What a basic, strand-rich target site asks of a small binder

The target is a DUF5655 domain-containing protein from Candidatus Woesebacteria, and the sequence shown may be only one domain of it. The binder is a 92-residue miniprotein. Every structure and every outcome here is computed by a structure prediction model; no assay has measured any of it, so whether these designs really bind is unknown.

Target sequence: MTVKINKQSSYPLDYHFRGERVNMKPLFDDLTTKLVKEIDFEYKIGKAYIGLIHTLVFAALRIQTSKIIVEFVARKQFKSPRINKVKHFQKQRWAYFVDIKESKDIDKGLIDWIKQSYE

Starting binder sequence: NNLGGYSIAVELLAKIGNKIQLFLSIFKGDEILASGMVAYTIPPGMTLKQLAEDVKFEYDILIDEDKDKINKEEMSDDDILEQIEKELSEIL

Computed backbone of the complex, before any changes:
């Protein structure tokens, strides 16, 4: 399944899969396939991020050599062993960071977290 | 200028009216050491330099959160601010 690339992207998608990061492309494709079943969005691609945008950016991906870091936001607190970093901005706004390393890490829970950031 | 072997990028994620979303990042070479999304509402009359000061404050937080990877002493506050202002002028 192919997601449209937002016209305001400043970098091509394959920039994020250069070098050893190419190994993460199948995982990224699997994530994309599962996300498009639930959410209508485009990828907005910058230097440091692959953003998921629908009017505003509601989640971001950072491709590394052996994992993809997923950032999403919420107005409520979540606690999960899958969340490895939390950034508190204001009283009721948090950013959450989750690593995915293989397809089984892309489960219903992760999709629901990203989807709630969309909504 | 010399940011002690580090570089920063300020990227526009979205803009709706006077509200902006930015992606802030700190690199060493191709490796991203720290990053995050921030949002601002830009009041009437705010100068680019004033916005850069607010973004610098967020960079100070990013640097402190990753001080085991980022040596703050190698980065001049004035040089960081100058680079932020330059980046903002290119996207706003």
């Amino acid at each position: 399944m192919t997601v449209k690339i937002n016209k305001q992207s400043s970098y091509p998608l394959d920039y994020h899969f250069r070098g050893e990061r190419v190994n993460m492309k199948p995982l990224f494709d699997d994530l994309t396939t599962k996300l498009v079943k639930e959410i209508d969005f485009e990828y907005k691609i910058g230097k440091a991020y692959i953003g998921l945008i629908h009017t505003l950016v509601f989640a971001a991906l950072r491709i590394q050599t052996s994992k993809i870091i997923v950032e999403f936001v919420a107005r409520k607190q979540f606690k999960s062993p899958r969340i490895n970093k939390v950034k508190h901005f204001q009283k009721q706004r948090w950013a959450y960071f989750v690593d995915i390393k293989e397809s089984k890490d892309i489960d219903k829970g992760l999709i629901d977290w990203i989807k709630q950031s969309y909504e | 200028n010399n940011l002690g072997g580090y570089s920063i990028a300020v990227e526009l994620l979205a803009k709706i009216g006077n509200k902006i979303q930015l992606f802030l990042s700190i690199f060493k070479g191709d490796e991203i050491l720290a990053s995050g999304m921030v949002a601002y509402t830009i009041p009437p009359g705010m100068t680019l330099k004033q916005l850069a000061e607010d973004v610098k404050f967020e960079y100070d937080i990013l640097i402190d959160e990753d001080k085991d990877k980022i040596n703050k002493e190698e980065m001049s506050d004035d040089d960081i601010l100058e680079q932020i202002e330059k980046e903002l002028s290119e996207i706003l």

The target site is mostly strand. One stretch runs from Lys44 to Tyr49, a greasy patch spans Thr55 to Ala60, and a further strand runs from Lys85 to Arg93. Lysines and arginines are plentiful, with Glu71 a lone acid among them. In the starting model, the binder lays three strands and a helix against this surface. Each trial below changes the baseline, meaning the best design so far.

Trial 1. Would leucine in place of Phe23, together with serine in place of Asp30, strengthen how the binder grips the target?
Prediction: No, it weakens the grip, and the baseline stays. In the baseline, Phe23 on strand 2 rests against the target's Ala48 and Tyr49, while Asp30 forms a salt bridge with Arg18. The variant has no reliable modelled pose. Serine carries no charge to pair with Arg18, and leucine lacks an aromatic ring, so either loss may contribute.

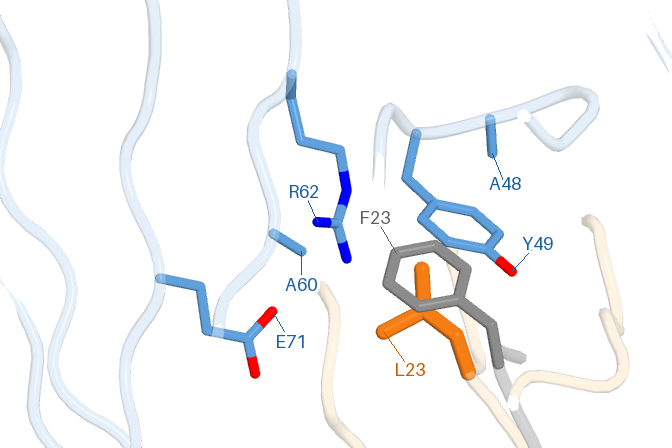
Leucine in place of Phe23, with the old side chain gray, the new one orange and target residues including Ala48 and Tyr49 blue. Here and below, any dashes link polar atoms that lie close in one sampled model; some don't hold up in repeat predictions, and the text doesn't count them.

Trial 2. Suppose tryptophan in place of Glu11 and glutamate in place of Ile16 were introduced into the binder. What would happen to its binding?
Prediction: It would probably weaken, so the baseline is kept. Glu11, on strand 1, uses its side chain to hydrogen-bond to the target backbone at Lys47 and Ala48. Ile16 sits against Leu56. The new arrangement can't be read with confidence, but tryptophan gives up the acid beside Lys47, and glutamate sets a charge against a greasy leucine.

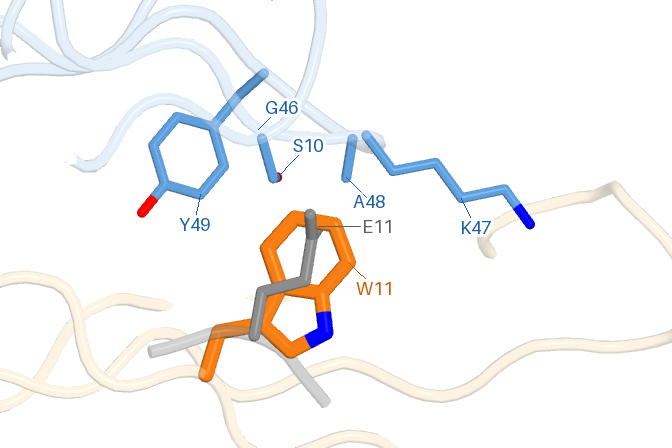
Tryptophan in place of Glu11, shown near the target's Gly46, Lys47, Ala48 and Tyr49.

Trial 3. Predict the consequence of valine in place of Phe23 plus threonine in place of Ser35 for target engagement.
Prediction: Probably weaker engagement; the baseline is unchanged. Phe23 covers Ala48 and Tyr49, and Ser35 on strand 3 hydrogen-bonds to the target's Arg62. No dependable pose emerges for the pair. Valine is much smaller than phenylalanine and has no ring, which likely costs contact, though the threonine could share the blame.

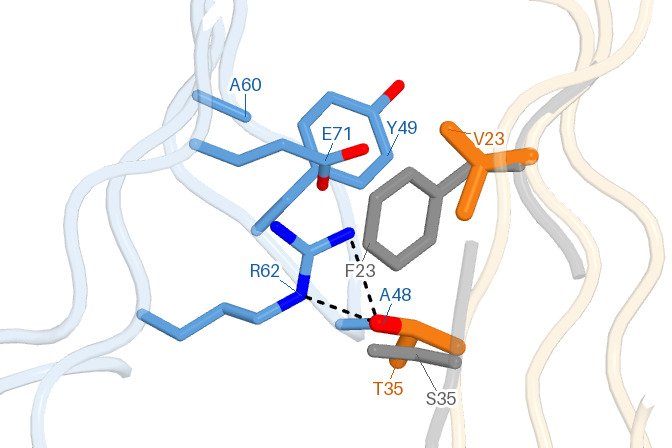
Valine in place of Phe23 and threonine in place of Ser35, with target residues including Ala48, Tyr49 and Arg62.

Trial 4. For the variant with aspartate in place of Phe27 and valine in place of Met37, indicate the direction of any change in binding to the target.
Prediction: Downward: binding deteriorates, and the baseline holds. Phe27 lies over Lys47 and Ala48, and Met37 on strand 3 touches Glu71. The model doesn't place the variant securely. Aspartate could in principle attract Lys47, but it surrenders the broad nonpolar surface of phenylalanine, and valine is shorter than methionine.

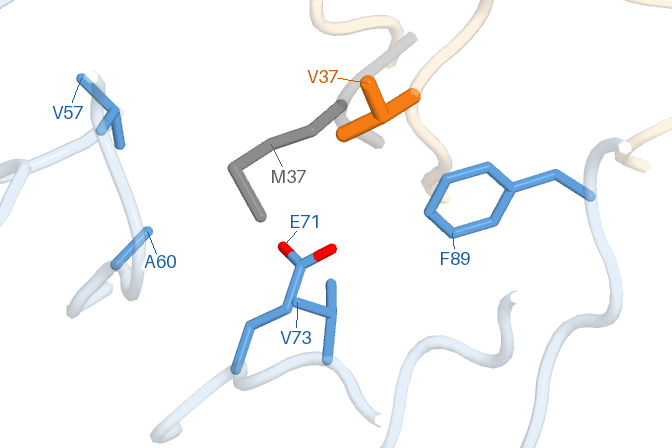
Valine in place of Met37, drawn with target residues including Val57, Ala60 and Glu71.

Trial 5. I was wondering whether you might tell me if isoleucine in place of both Gln21 and Met37 makes this a weaker binder of the target.
Prediction: Yes, a weaker binder, so the baseline remains. Gln21, on strand 2, touches Leu56 while its side chain hydrogen-bonds to the backbone of Val57; Met37 meets Glu71. The variant's contacts are too uncertain to list. Isoleucine can still touch Leu56, but its side chain can't form hydrogen bonds, a plausible cost.

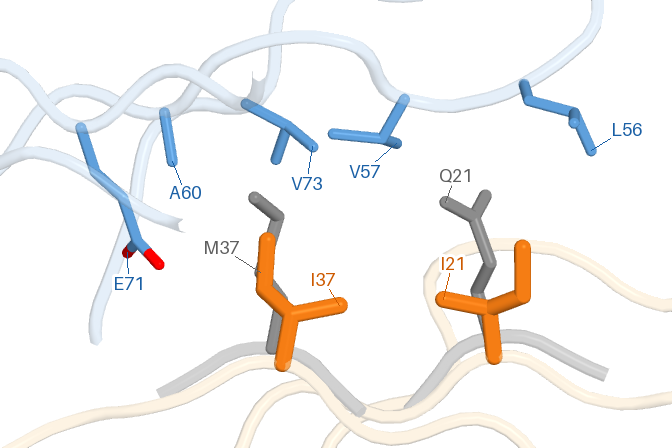
Isoleucine in place of Gln21 and Met37, near the target's Leu56, Val57 and Glu71.

Trial 6. Would arginine in place of both Glu11 and Leu12 strengthen how the binder grips the target?
Prediction: No, the grip weakens, and the baseline carries on. Glu11 binds the Lys47 to Ala48 backbone, and the backbone of Leu12 hydrogen-bonds to Lys44. The predicted pose is unreliable. Two positive charges arriving beside Lys44 and Lys47 probably meet repulsion.

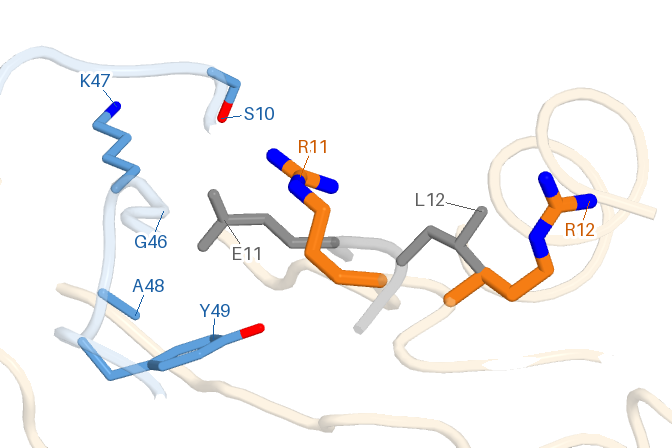
Arginine in place of Glu11 and Leu12, with target residues including Lys47, Ala48 and Tyr49.

Trial 7. Suppose arginine replaced Leu13 and lysine replaced Glu65. What would happen to binding?
Prediction: It would probably weaken; the baseline stands. Leu13 nestles against Tyr49 and Val57, with its backbone bonded to Lys44, and Glu65 on the helix forms a salt bridge with Lys87. The model gives no trustworthy replacement contacts. Lysine facing Lys87 turns attraction into repulsion, and arginine brings charge to a largely nonpolar spot.

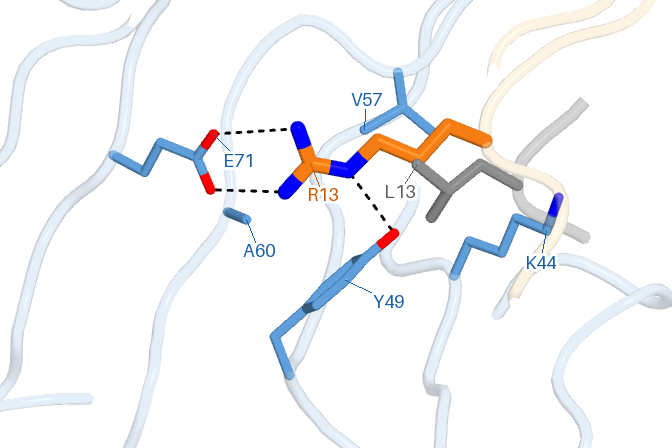
Arginine in place of Leu13, near the target's Lys44, Tyr49 and Val57.

Trial 8. Predict the consequence of methionine in place of Leu12 and histidine in place of Leu13 for target engagement.
Prediction: Probably weaker engagement, with no change of baseline. Leu12's recorded contact is through its backbone, to Lys44, whereas Leu13 also offers its side chain to Tyr49 and Val57. The pose again lacks confidence. Histidine is more polar than leucine, so it likely suits that pocket less well; the methionine's share is unknown.

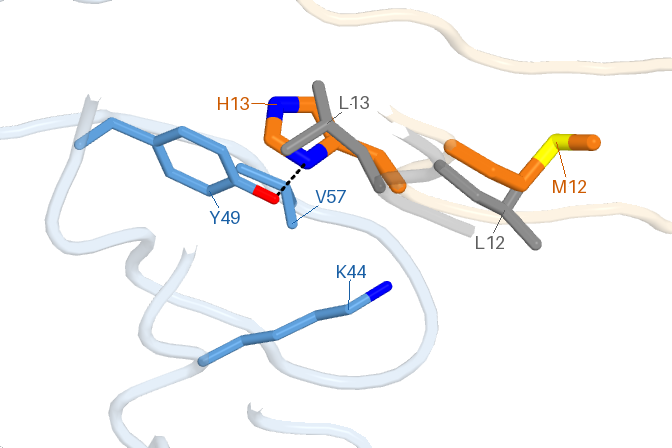
Methionine in place of Leu12 and histidine in place of Leu13, with the target's Lys44, Tyr49 and Val57.

Trial 9. For the variant with valine in place of Leu12 and glycine in place of Glu65, indicate the direction of any change in binding.
Prediction: No directional change, so the baseline isn't replaced. Val12 keeps the backbone bond to Lys44 and adds one to Tyr49. Gly65 loses the salt bridge with Lys87, but the neighboring Asp66 now forms one, and Glu58 reaches Phe89. These gains may offset the loss.

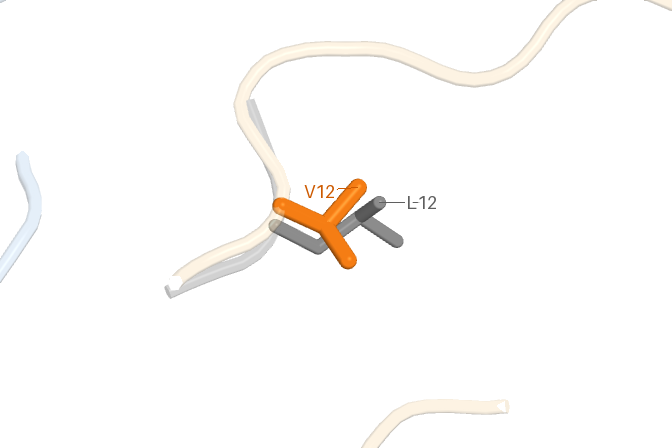
Valine in place of Leu12, with no target residue close enough to be drawn.

Trial 10. I was wondering whether you might tell me if phenylalanine in place of Lys19 and tyrosine in place of Phe23 make this a weaker binder of the target.
Prediction: Not weaker; far stronger, in fact, and this variant becomes the baseline. Lys19 had no steady target contact, whereas Phe19 lies against Leu56, a sensible match of greasy surfaces. Tyr23 keeps Ala48 and Tyr49. Leu12's backbone also gains a bond to Tyr49, and Glu65 a salt bridge with Lys85. The two changes came together, so their shares can't be separated.

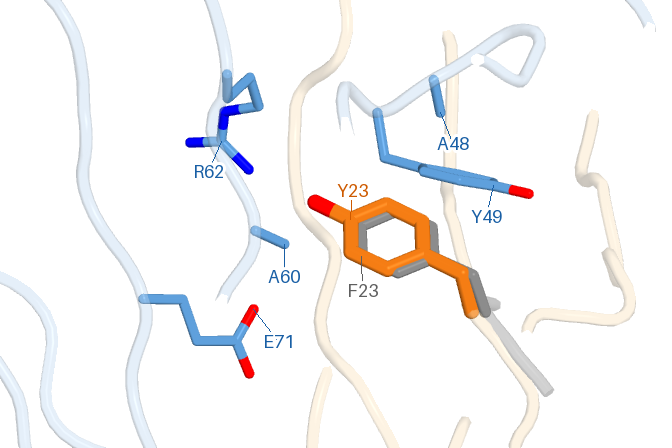
Tyrosine in place of Phe23, with target residues including Ala48, Tyr49 and Arg62.

Trial 11. Would phenylalanine in place of Tyr23, alongside leucine in place of Asp54, strengthen how the binder grips the target?
Prediction: No, it weakens the grip, and the trial 10 design stays the baseline. Phe23 touches the same Ala48 and Tyr49, and residue 54 has no steady contact before or after. The one listed loss is Leu12's backbone bond to Tyr49. That explains the result only partly, and neither change can be singled out.

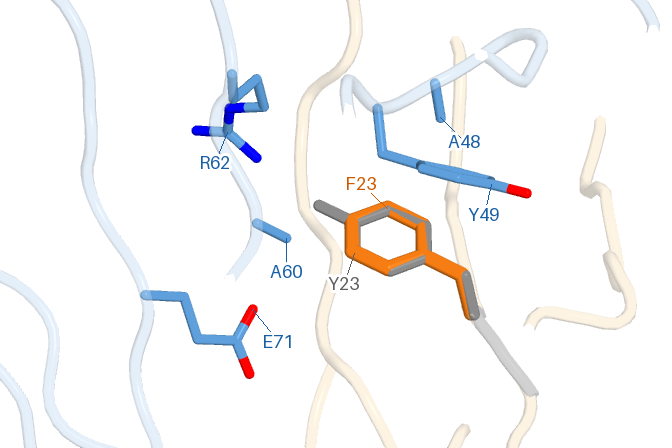
Phenylalanine in place of Tyr23, near the target's Ala48, Tyr49 and Arg62.

Trial 12. Suppose isoleucine in place of Leu12 and glutamate in place of Ser35 were introduced. What would happen to binding?
Prediction: It would probably weaken by a large margin, leaving the baseline alone. Leu12's backbone bonds to Lys44 and Tyr49, and Ser35 hydrogen-bonds to Arg62. The variant has no settled pose. Glutamate should attract Arg62 by charge, so the contacts don't explain the drop; glutamate's greater bulk is one possibility.

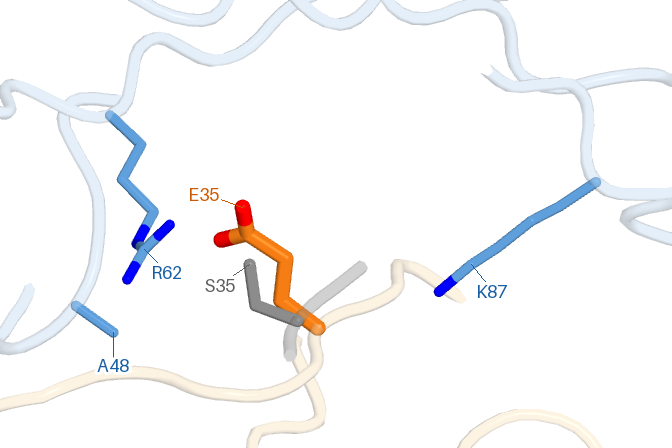
Glutamate in place of Ser35, with the target's Ala48, Arg62 and Lys87.

Trial 13. Predict the consequence of isoleucine in place of Glu11 and serine in place of Leu62 for target engagement.
Prediction: Probably much weaker engagement; the baseline is retained. Glu11 hydrogen-bonds to the backbone of Lys47 and Ala48, while Leu62 on the helix has only a marginal contact with Lys87. No firm pose is predicted. Isoleucine can't replace those side-chain hydrogen bonds, which is the likelier cost.

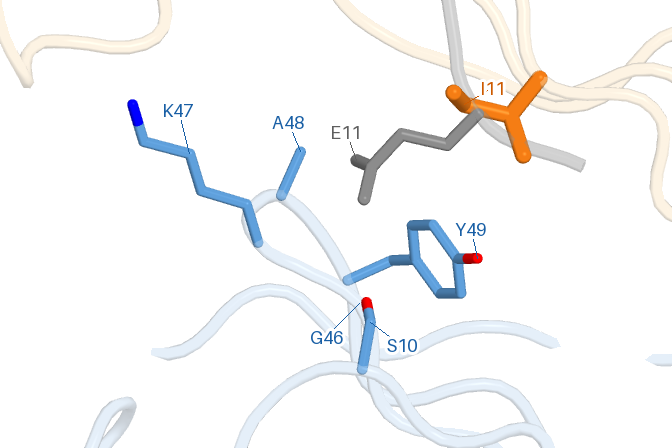
Isoleucine in place of Glu11, near the target's Lys47, Ala48 and Tyr49.

Trial 14. For the variant with phenylalanine in place of Tyr23 and aspartate in place of Glu58, indicate the direction of any change in binding.
Prediction: Upward: binding improves greatly, and this design becomes the baseline. Phe23 now reaches Ala60 and Arg62 as well as Ala48 and Tyr49. Glu58 had a salt bridge with Lys87; Asp58 instead touches Phe89 and hydrogen-bonds to Gln90, both side chain and backbone. Ser35 and Ile32 gain backbone bonds, to Lys87 and Arg62, while Glu65 loses its salt bridge with Lys85. The shorter acid may fit better beside Gln90, but the credit is shared.

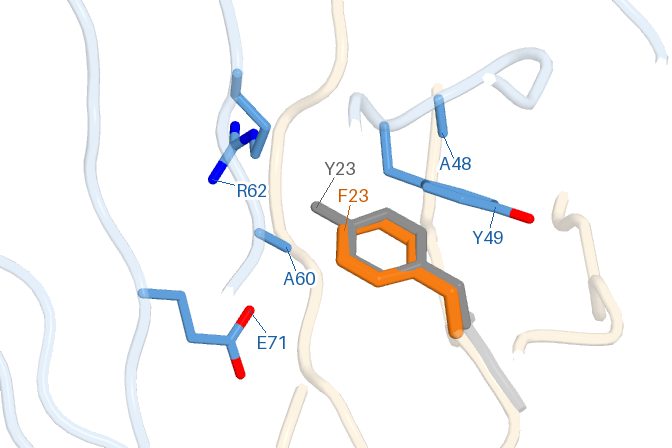
Phenylalanine in place of Tyr23, with target residues including Ala48, Tyr49, Ala60 and Arg62.

Trial 15. I was wondering whether you might tell me if methionine in place of Phe23 and alanine in place of Val38 make this a weaker binder of the target.
Prediction: Yes, a far weaker binder, so the trial 14 design remains the baseline. Phe23 spans Ala48, Tyr49, Ala60 and Arg62, and Val38 meets Phe89. The variant's own pose is not dependable. Methionine is nonpolar but not aromatic, and alanine is smaller than valine; both probably cost contact.

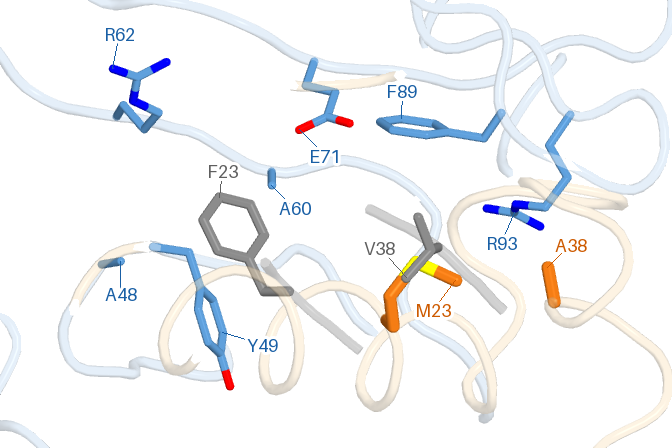
Methionine in place of Phe23 and alanine in place of Val38, laid onto the earlier design's pose, with target residues including Tyr49, Arg62 and Phe89.

Trial 16. Would phenylalanine in place of Leu33 and glutamate in place of Asp58 strengthen how the binder grips the target?
Prediction: No, it weakens the grip severely, and the baseline stays put. Residue 33 has only a glancing contact with Arg62 either way. Glu58 still touches Phe89 but loses its hydrogen bonds to Gln90. Asp54's backbone bond to Gln90 goes too, as do Met37's contacts with Val57 and Phe58. The longer acid seems to suit this spot less well, though Phe33 may contribute.

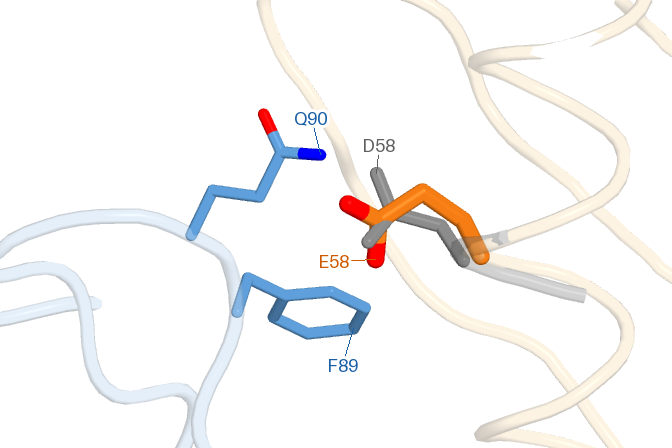
Glutamate in place of Asp58, beside the target's Phe89 and Gln90.

Trial 17. Suppose glutamate replaced Gln21 and alanine replaced Ile32. What would happen to binding?
Prediction: It would likely weaken greatly, and the baseline is kept. Gln21 touches Leu56 and Val57 and bonds to the backbone of Val57; Ile32 covers Ala48 and Arg62. The variant yields no secure pose. Glutamate puts a charge against nonpolar residues, and alanine offers less surface than isoleucine.

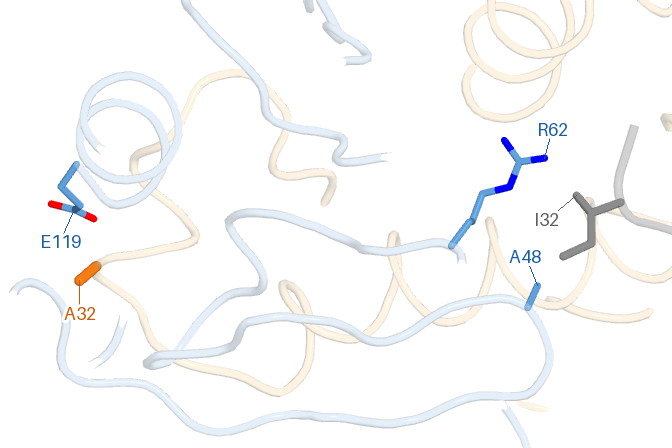
Alanine in place of Ile32, laid onto the earlier design's pose, with the target's Ala48, Arg62 and Glu119.

The best design overall is the one from trial 14. It is predicted to bind far better than the start, from which it differs at two positions: Phe19 and Asp58. Position 23 is back to its original phenylalanine.

Final binder sequence: NNLGGYSIAVELLAKIGNFIQLFLSIFKGDEILASGMVAYTIPPGMTLKQLAEDVKFDYDILIDEDKDKINKEEMSDDDILEQIEKELSEIL

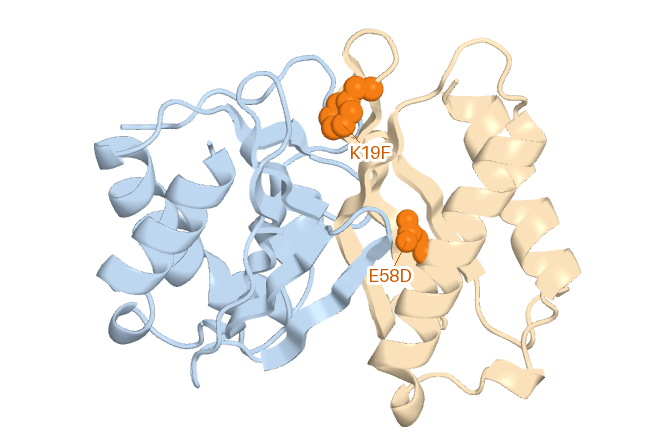
The whole final complex, with the target pale blue, the binder pale orange and the side chains that differ from the start as orange spheres.

What does this target want from a binder? On strand 1, the predictions favor an acid at position 11, where tryptophan, arginine and isoleucine all lose, and leucine at position 13 rather than arginine or histidine. Position 12 works mainly through its backbone; valine is tolerated in one pairing. On strand 2, they favor an aromatic at 23, a neutral glutamine at 21 and, more tentatively, phenylalanine at 19 over Leu56. On strand 3, isoleucine at 32, serine at 35 and methionine at 37 look worth keeping. On the helix, aspartate at 58 appears to suit Gln90 better than glutamate, and acids near 65 and 66 answer Lys85 and Lys87.

The predictions advise against adding positive charge beside the target's lysines, putting charge against Leu56 and Val57, or trimming the side chains that cover Ala48 and Tyr49. Most changes were tried in pairs, so these lessons about single positions remain provisional.